A tyrosine sits on a helix of bacterial thioredoxin, beside a strand that offers both hydrophobic side chains and backbone hydrogen-bonding groups. That is our site, and we approach it with a 63-residue minibinder. Every structure and every effect on binding here comes from computational prediction, not measurement.

Here is the target: MNQVKPLEITDDEFSSLVLGAQGIAVVDFWAPWCGPCLTMAPVLEAFALENAGRVRVFKLDVDQNPKTAEKYDIQSIPTLVFFKDGVLAEIHVGTLSAESLRQRLAALTED

And here is the starting binder: NEEEEKEKLFRRLQKIIRKIIKKILKKFFKKNGIDEKSEDAKELMQIVALSAYKALKKAIFAQ

Structure prediction before any mutation:
């Protein structure tokens, strides 16, 4: 499945969609009340579209999905967590620019 | 500035630790005939990486 925009996922979907899949995935831990999270949303939308087929982008609302948020010790949002072939690759606390997202995708692709 | 430097350090150390974990666990899997793409191997790699990153985050950000 080629994702062309970020997909909202839940605690129940996380294992199959993120941990059980091959390739590169990015999970945006966010909440609707988080101003910086909302500012980053269009950046992630553009990133997902630009890199369709190369990266899967997910969003997980930490208020609705406390189990996954606790698993990854999410203490502030946004937090972006990167996976390659279902294995944790990087945790980034805070926002990322479009260029920073592209750099991380490039690094994980070469990994 | 200080926060930016902590983020750069966190990223750098995660890259180093990830390389070390992959190297050690790949050698272990090969020696023991374990498929590195198996569910058990992937879960072990996930647990080790997450534990290390949590400890790093606490150390760098005083959490």
């Amino acid at each position: 499945m080629n994702q062309v925009k970020p997909l909202e996922i839940t605690d129940d979907e996380f294992s199959s969609l993120v941990l059980g899949a091959q390739g590169i995935a990015v999970v945006d831990f966010w909440a609707p009340w988080c101003g910086p999270c909302l500012t980053m949303a269009p950046v992630l939308e553009a990133f997902a579209l630009e890199n369709a087929g190369r990266v899967r982008v997910f969003k997980l609302d930490v208020d609705q999905n406390p189990k996954t948020a606790e698993k990854y010790d999410i203490q502030s949002i946004p937090t972006l967590v990167f996976f390659k072939d279902g294995v944790l690759a990087e945790i980034h606390v805070g926002t990322l620019s479009a260029e920073s997202l592209r750099q991380r995708l490039a690094a994980l692709t070469e990994d | 500035n200080e926060e930016e430097e902590k983020e750069k350090l966190f990223r750098r150390l995660q890259k180093i630790i990830r390389k070390i974990i992959k190297k050690i666990l790949k050698k272990f899997f090969k020696k023991n005939g374990i498929d590195e793409k198996s569910e058990d191997a992937k879960e072990l790699m996930q647990i080790v990486a997450l534990s290390a990153y949590k400890a790093l985050k606490k150390a760098i950000f005083a959490q």

The tyrosine is target Y72, and the strand runs from V87 to V93. Binder helix 1 lies against the strand and reaches target R104 and D111, while helix 2 spans the strand and the tyrosine. We compare each step with the baseline, the best design so far.

We begin with R18Q. On helix 1, binder R18 rests against target A89 and forms a salt bridge with D111. Compared with the start, this substitution is predicted to reduce affinity sharply. No reliable bound arrangement emerges. Glutamine is shorter and neutral, so the missing charge pair is a plausible cause. We keep arginine.

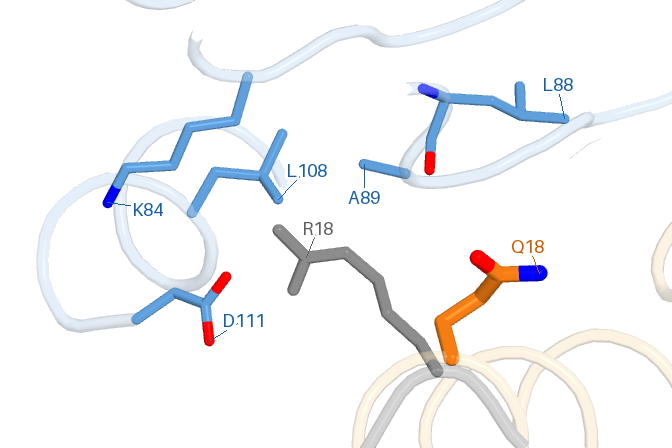
R18Q is laid onto the earlier pose, with the old side chain gray, the new one orange, and target residues including A89 and D111 blue. Throughout, dashed lines are the polar contacts of just the one model drawn; the discussion ignores those that don't recur across predictions.

Next comes R18V/A49I, which replaces that same arginine and a helix 2 alanine that only grazes target L88. With these substitutions, the modelled complex forms far less readily. Again the binder cannot be placed with confidence. Losing arginine could be enough to explain that, so we cannot judge I49 separately.

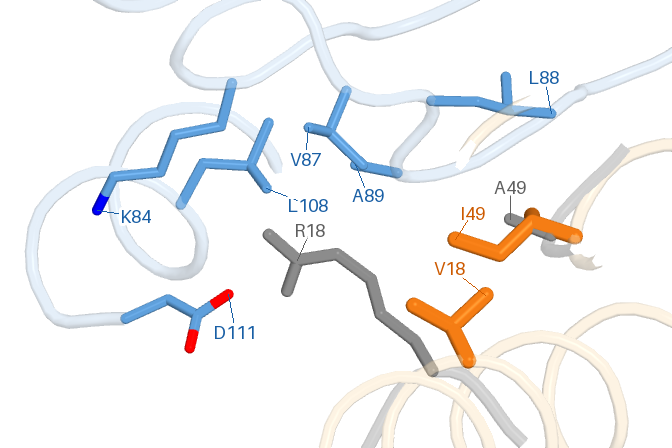
R18V/A49I is shown with target V87, L88, A89 and D111.

Now take E39I/Q46N, both on helix 2. Binder E39 has no lasting contact, while Q46 touches target L88 and hydrogen-bonds to its backbone and to Y72. The binder carrying this pair outperforms the baseline in predicted binding, and becomes the new baseline.

The pose shifts. I39 settles against target S15 and L19. N46 keeps the glutamine's hydrogen bonds, adds one to the backbone of target G86, and nestles against Y72, V87 and L88. Elsewhere, binder R18 gains a bond to the backbone of target A89 and binder K19 pairs with D111, though helix 1 loses packing against I91. A new hydrophobic contact and a snugger polar fit may both contribute, but we cannot divide the credit.

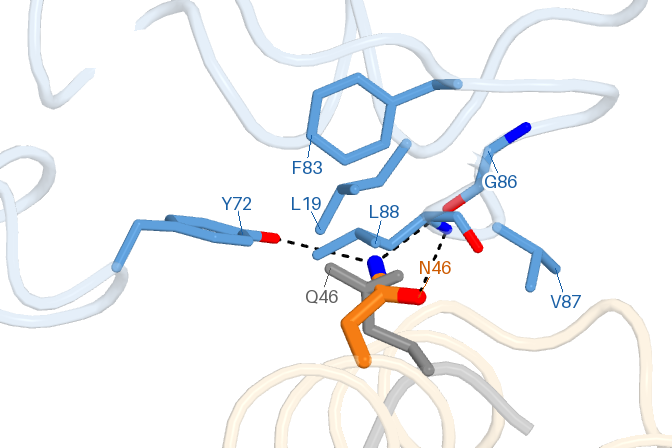
Q46N is shown among target Y72, G86, V87 and L88.

Let's talk about E43D. Binder E43, on helix 2, touches target L19 and forms a salt bridge with K71. Shortening it leaves predicted binding about the same. Aspartate gives up L19 but keeps the salt bridge, suggesting that either acid serves. The baseline stays.

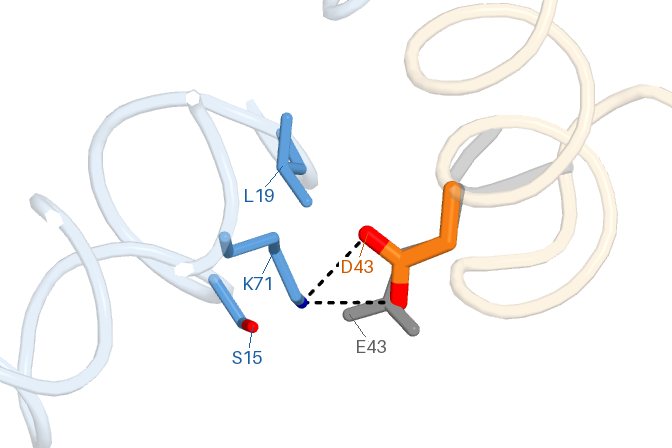
E43D is shown with target S15, L19 and K71.

E43H/L50Y replaces that glutamate along with binder L50, which leans on target Y72 from the same helix. The pair is predicted to reduce affinity greatly, and no dependable pose remains to inspect. Losing the negative charge may matter, as may crowding from the larger tyrosine. Neither substitution is kept.

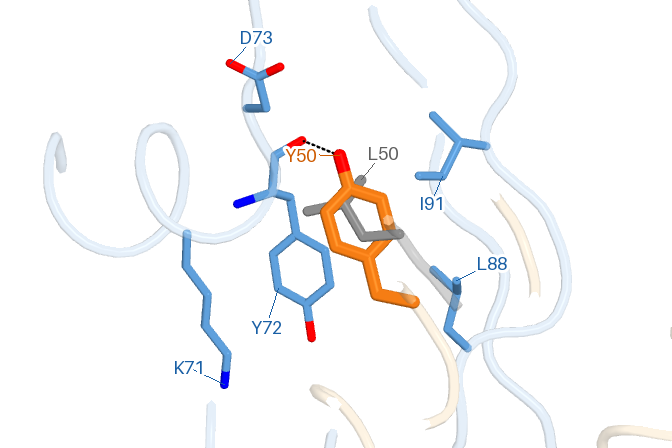
L50Y is shown with target K71, Y72, D73 and L88.

In Q14S/L50G, we change that leucine beside target Y72 and a helix 1 glutamine that just brushes E90 and I91. The computed complex forms much less readily. S14 has no steady partner, and G50 hardly reaches target L88 and I91. Glycine removes hydrophobic surface and tends to loosen helices, which makes it a suspect, although serine may share the blame.

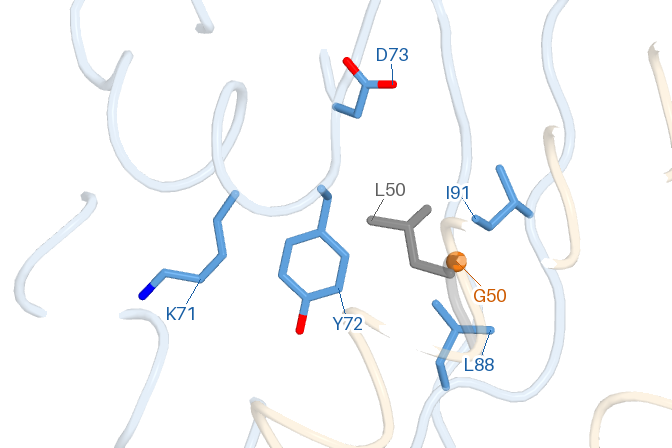
L50G is shown with target Y72, L88 and I91.

Now consider N46W. The binder's asparagine hydrogen-bonds to target Y72 and the backbone of G86 and L88. With tryptophan there, the design falls far below the baseline in predicted binding. The ring lies against target K71, Y72 and L88, but those hydrogen bonds vanish. Bulk apparently cannot replace a close polar fit, and N46 stays.

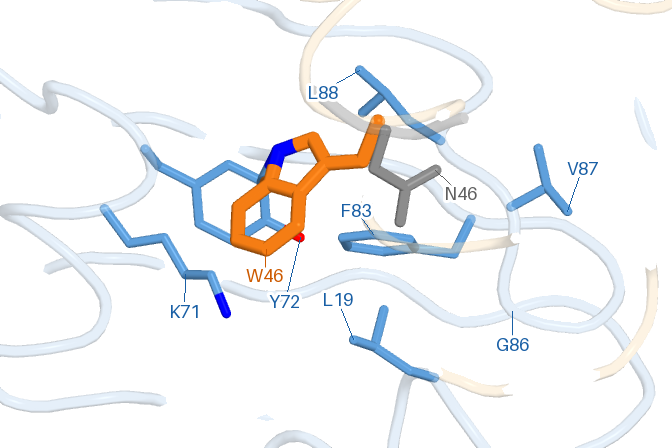
N46W is shown among target K71, Y72, G86 and L88.

Let's turn to I39F/Y53W, on helix 2. Binder I39 contacts target S15 and L19, and Y53 contacts I91. The pair hurts predicted binding. Yet both rings reach further: F39 adds target G20, and W53 covers L88 through I91. Meanwhile, binder M45 and A49 lose their hold on the strand, so the larger side chains may disturb how the helix sits.

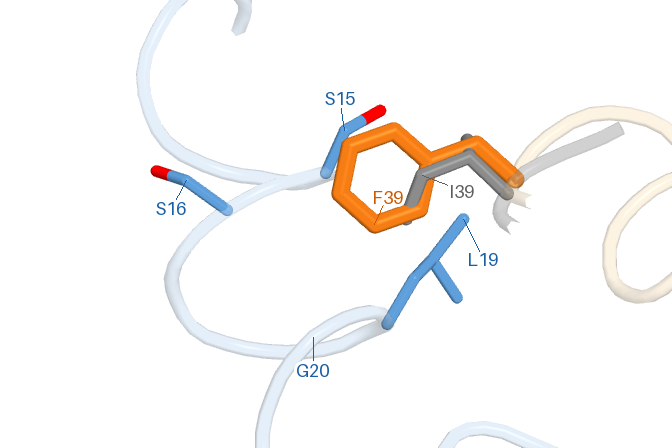
I39F is shown with target S15, S16, L19 and G20.

Q14I/I39M changes the glutamine that skims target E90 and I91, and the isoleucine on S15 and L19. Against the baseline, it is predicted to reduce affinity by a wide margin. I14 finds no stable contact, while M39 keeps the same partners. Binder R11, K19 and E43 lose contacts, hinting at a wider disturbance, but this does not clearly explain so large a drop.

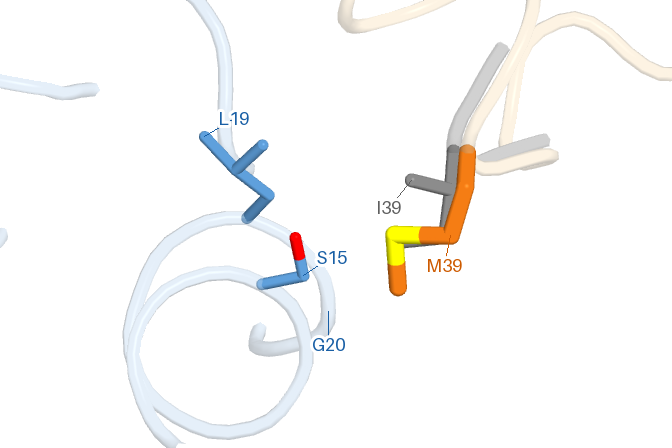
I39M is shown with target S15, L19 and G20.

Next is R11F, on helix 1. Binder R11 forms a salt bridge with target E90 and lies against R104, despite their like charges. Upon substitution, the modelled complex forms less readily. Phenylalanine touches both residues, and binder R18 loses its bond to the backbone of target A89. Perhaps leaving E90 without this polar partner costs more than relieving the repulsion gains.

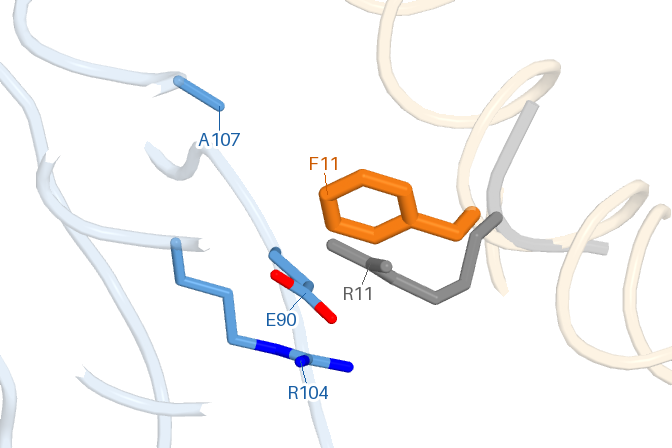
R11F is shown with target E90, R104 and A107.

R18N/N46T revisits the arginine that engages target A89 and D111, and the asparagine bonded to Y72, G86 and L88. This binder underperforms the baseline in predicted binding. N18 keeps the backbone bond to A89 but loses the salt bridge, and T46 keeps only the hydrogen bond to L88. Either loss could account for the decline.

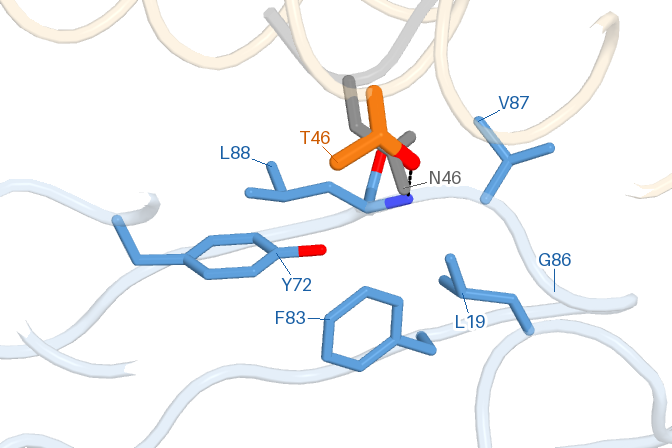
N46T is shown among target Y72, G86, V87 and L88.

Let's look at K57R. In the baseline, this helix 2 lysine scarcely meets target V93. The substitution helps predicted binding, and we carry it forward. Arginine now rests on V93. Over on helix 1, binder F10 regains target I91, and R11 and Q14 close against E90, although binder K19 and A49 lose contacts. The longer side chain may help seat the binder along the strand.

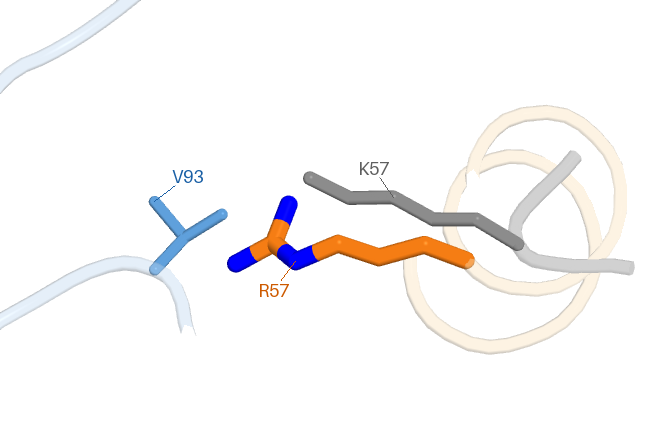
K57R is shown beside target V93.

From this baseline we try R11S, replacing the arginine that pairs with target E90 and sits against R104. It is predicted to roughly preserve affinity. Serine hydrogen-bonds to E90. Taken with the phenylalanine result, this suggests that a polar partner suffices and the charge is optional. With no clear gain, R11 stays.

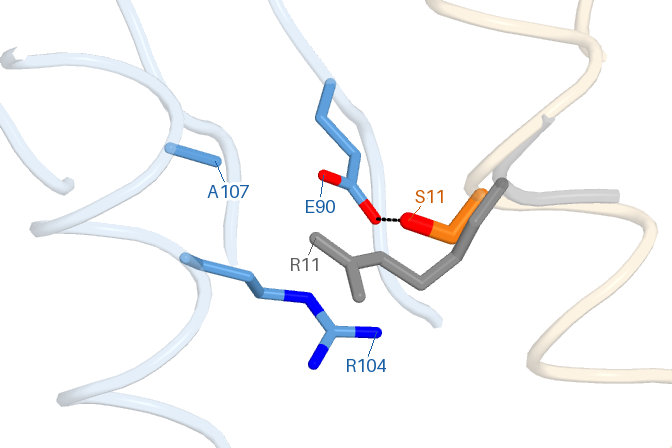
R11S is shown with target E90, R104 and A107.

Now F10Y/Y53K. Binder F10 touches target I91, while Y53 covers L88, A89 and I91 and hydrogen-bonds to the A89 backbone. With both replaced, the complex is expected to form far less readily. Y10 has no persistent contact, and K53 retains only I91. Losing the ring over the strand is a likely cost, though this step isolates neither change.

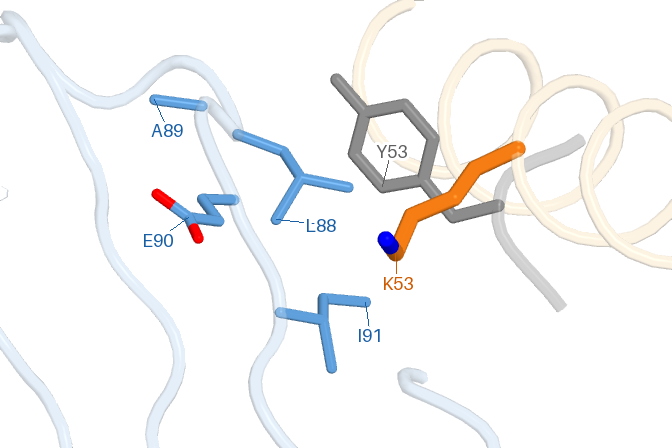
Y53K is shown with target L88, A89, E90 and I91.

Consider A49I/Y53F. Binder A49 now has no steady contact, and Y53 lies across the strand, bonded to the backbone of target A89. The binder carrying this pair outperforms the baseline in predicted binding, and we keep both. I49 reaches target L88, and F53 spans L88 through I91 without the hydrogen bond. Binder K19 regains target D111 and K22 meets V87, while F10 leaves I91. Fuller hydrophobic coverage probably explains the joint gain, and it suggests that R18V was the trouble when we first met I49.

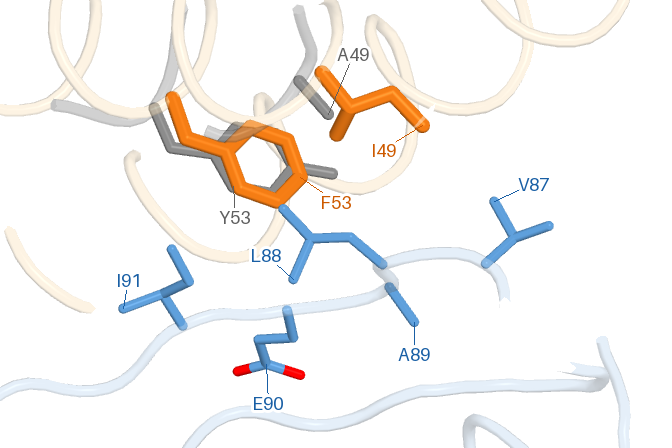
A49I/Y53F is shown with target V87 through I91.

Let's talk about E5A/S51A, one substitution on each binder helix, at positions with no regular target contact. It makes no appreciable difference to predicted binding. Neither alanine engages the target, which is presumably why, and the baseline stands.

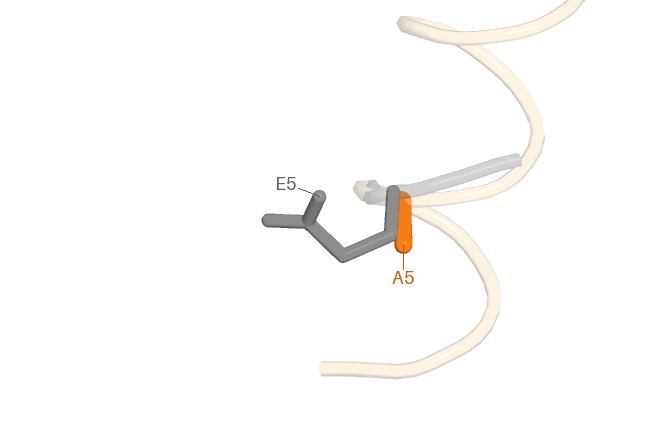
E5A is shown with no target residue close enough to draw.

Our best design, then, carries E39I/Q46N/A49I/Y53F/K57R. It has a confidently modelled interface and is predicted to bind far better than the start.

Here is its sequence: NEEEEKEKLFRRLQKIIRKIIKKILKKFFKKNGIDEKSIDAKELMNIVILSAFKALRKAIFAQ

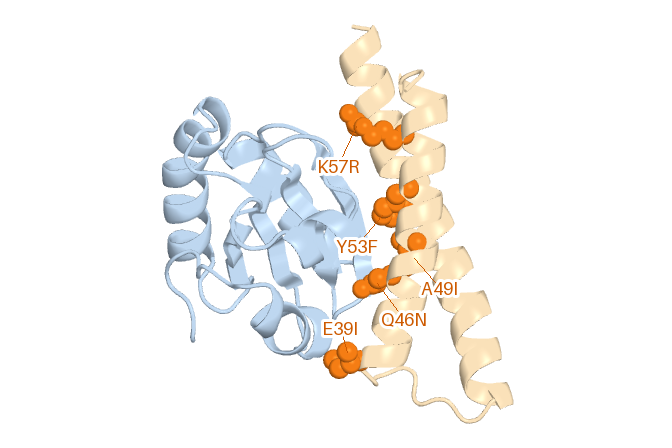
The whole final complex shows the target in pale blue and the binder in pale orange, with side chains that differ from the start as orange spheres.

So what does this target want? The predictions favor a binder that both hydrogen-bonds to the strand's backbone and covers its hydrophobic side chains. For the bonds, they favor asparagine at binder position 46, facing target G86 and L88, and arginine at 18, reaching A89 and pairing with D111. For the cover, they favor isoleucine at 49, leucine at 50 and phenylalanine at 53, gathered around target L88, with isoleucine at 39 on nearby L19. Several of these preferences rest on paired substitutions.

Around that core, they favor arginine at binder position 57 against target V93, an acid at 43 near K71, and a polar side chain at 11 near E90. They argue against glutamine at 18, tryptophan at 46 and phenylalanine at 11. With less certainty, because the changes came in pairs, they also disfavor glycine or tyrosine at 50, lysine or tryptophan at 53, and longer or bulkier replacements for isoleucine at 39.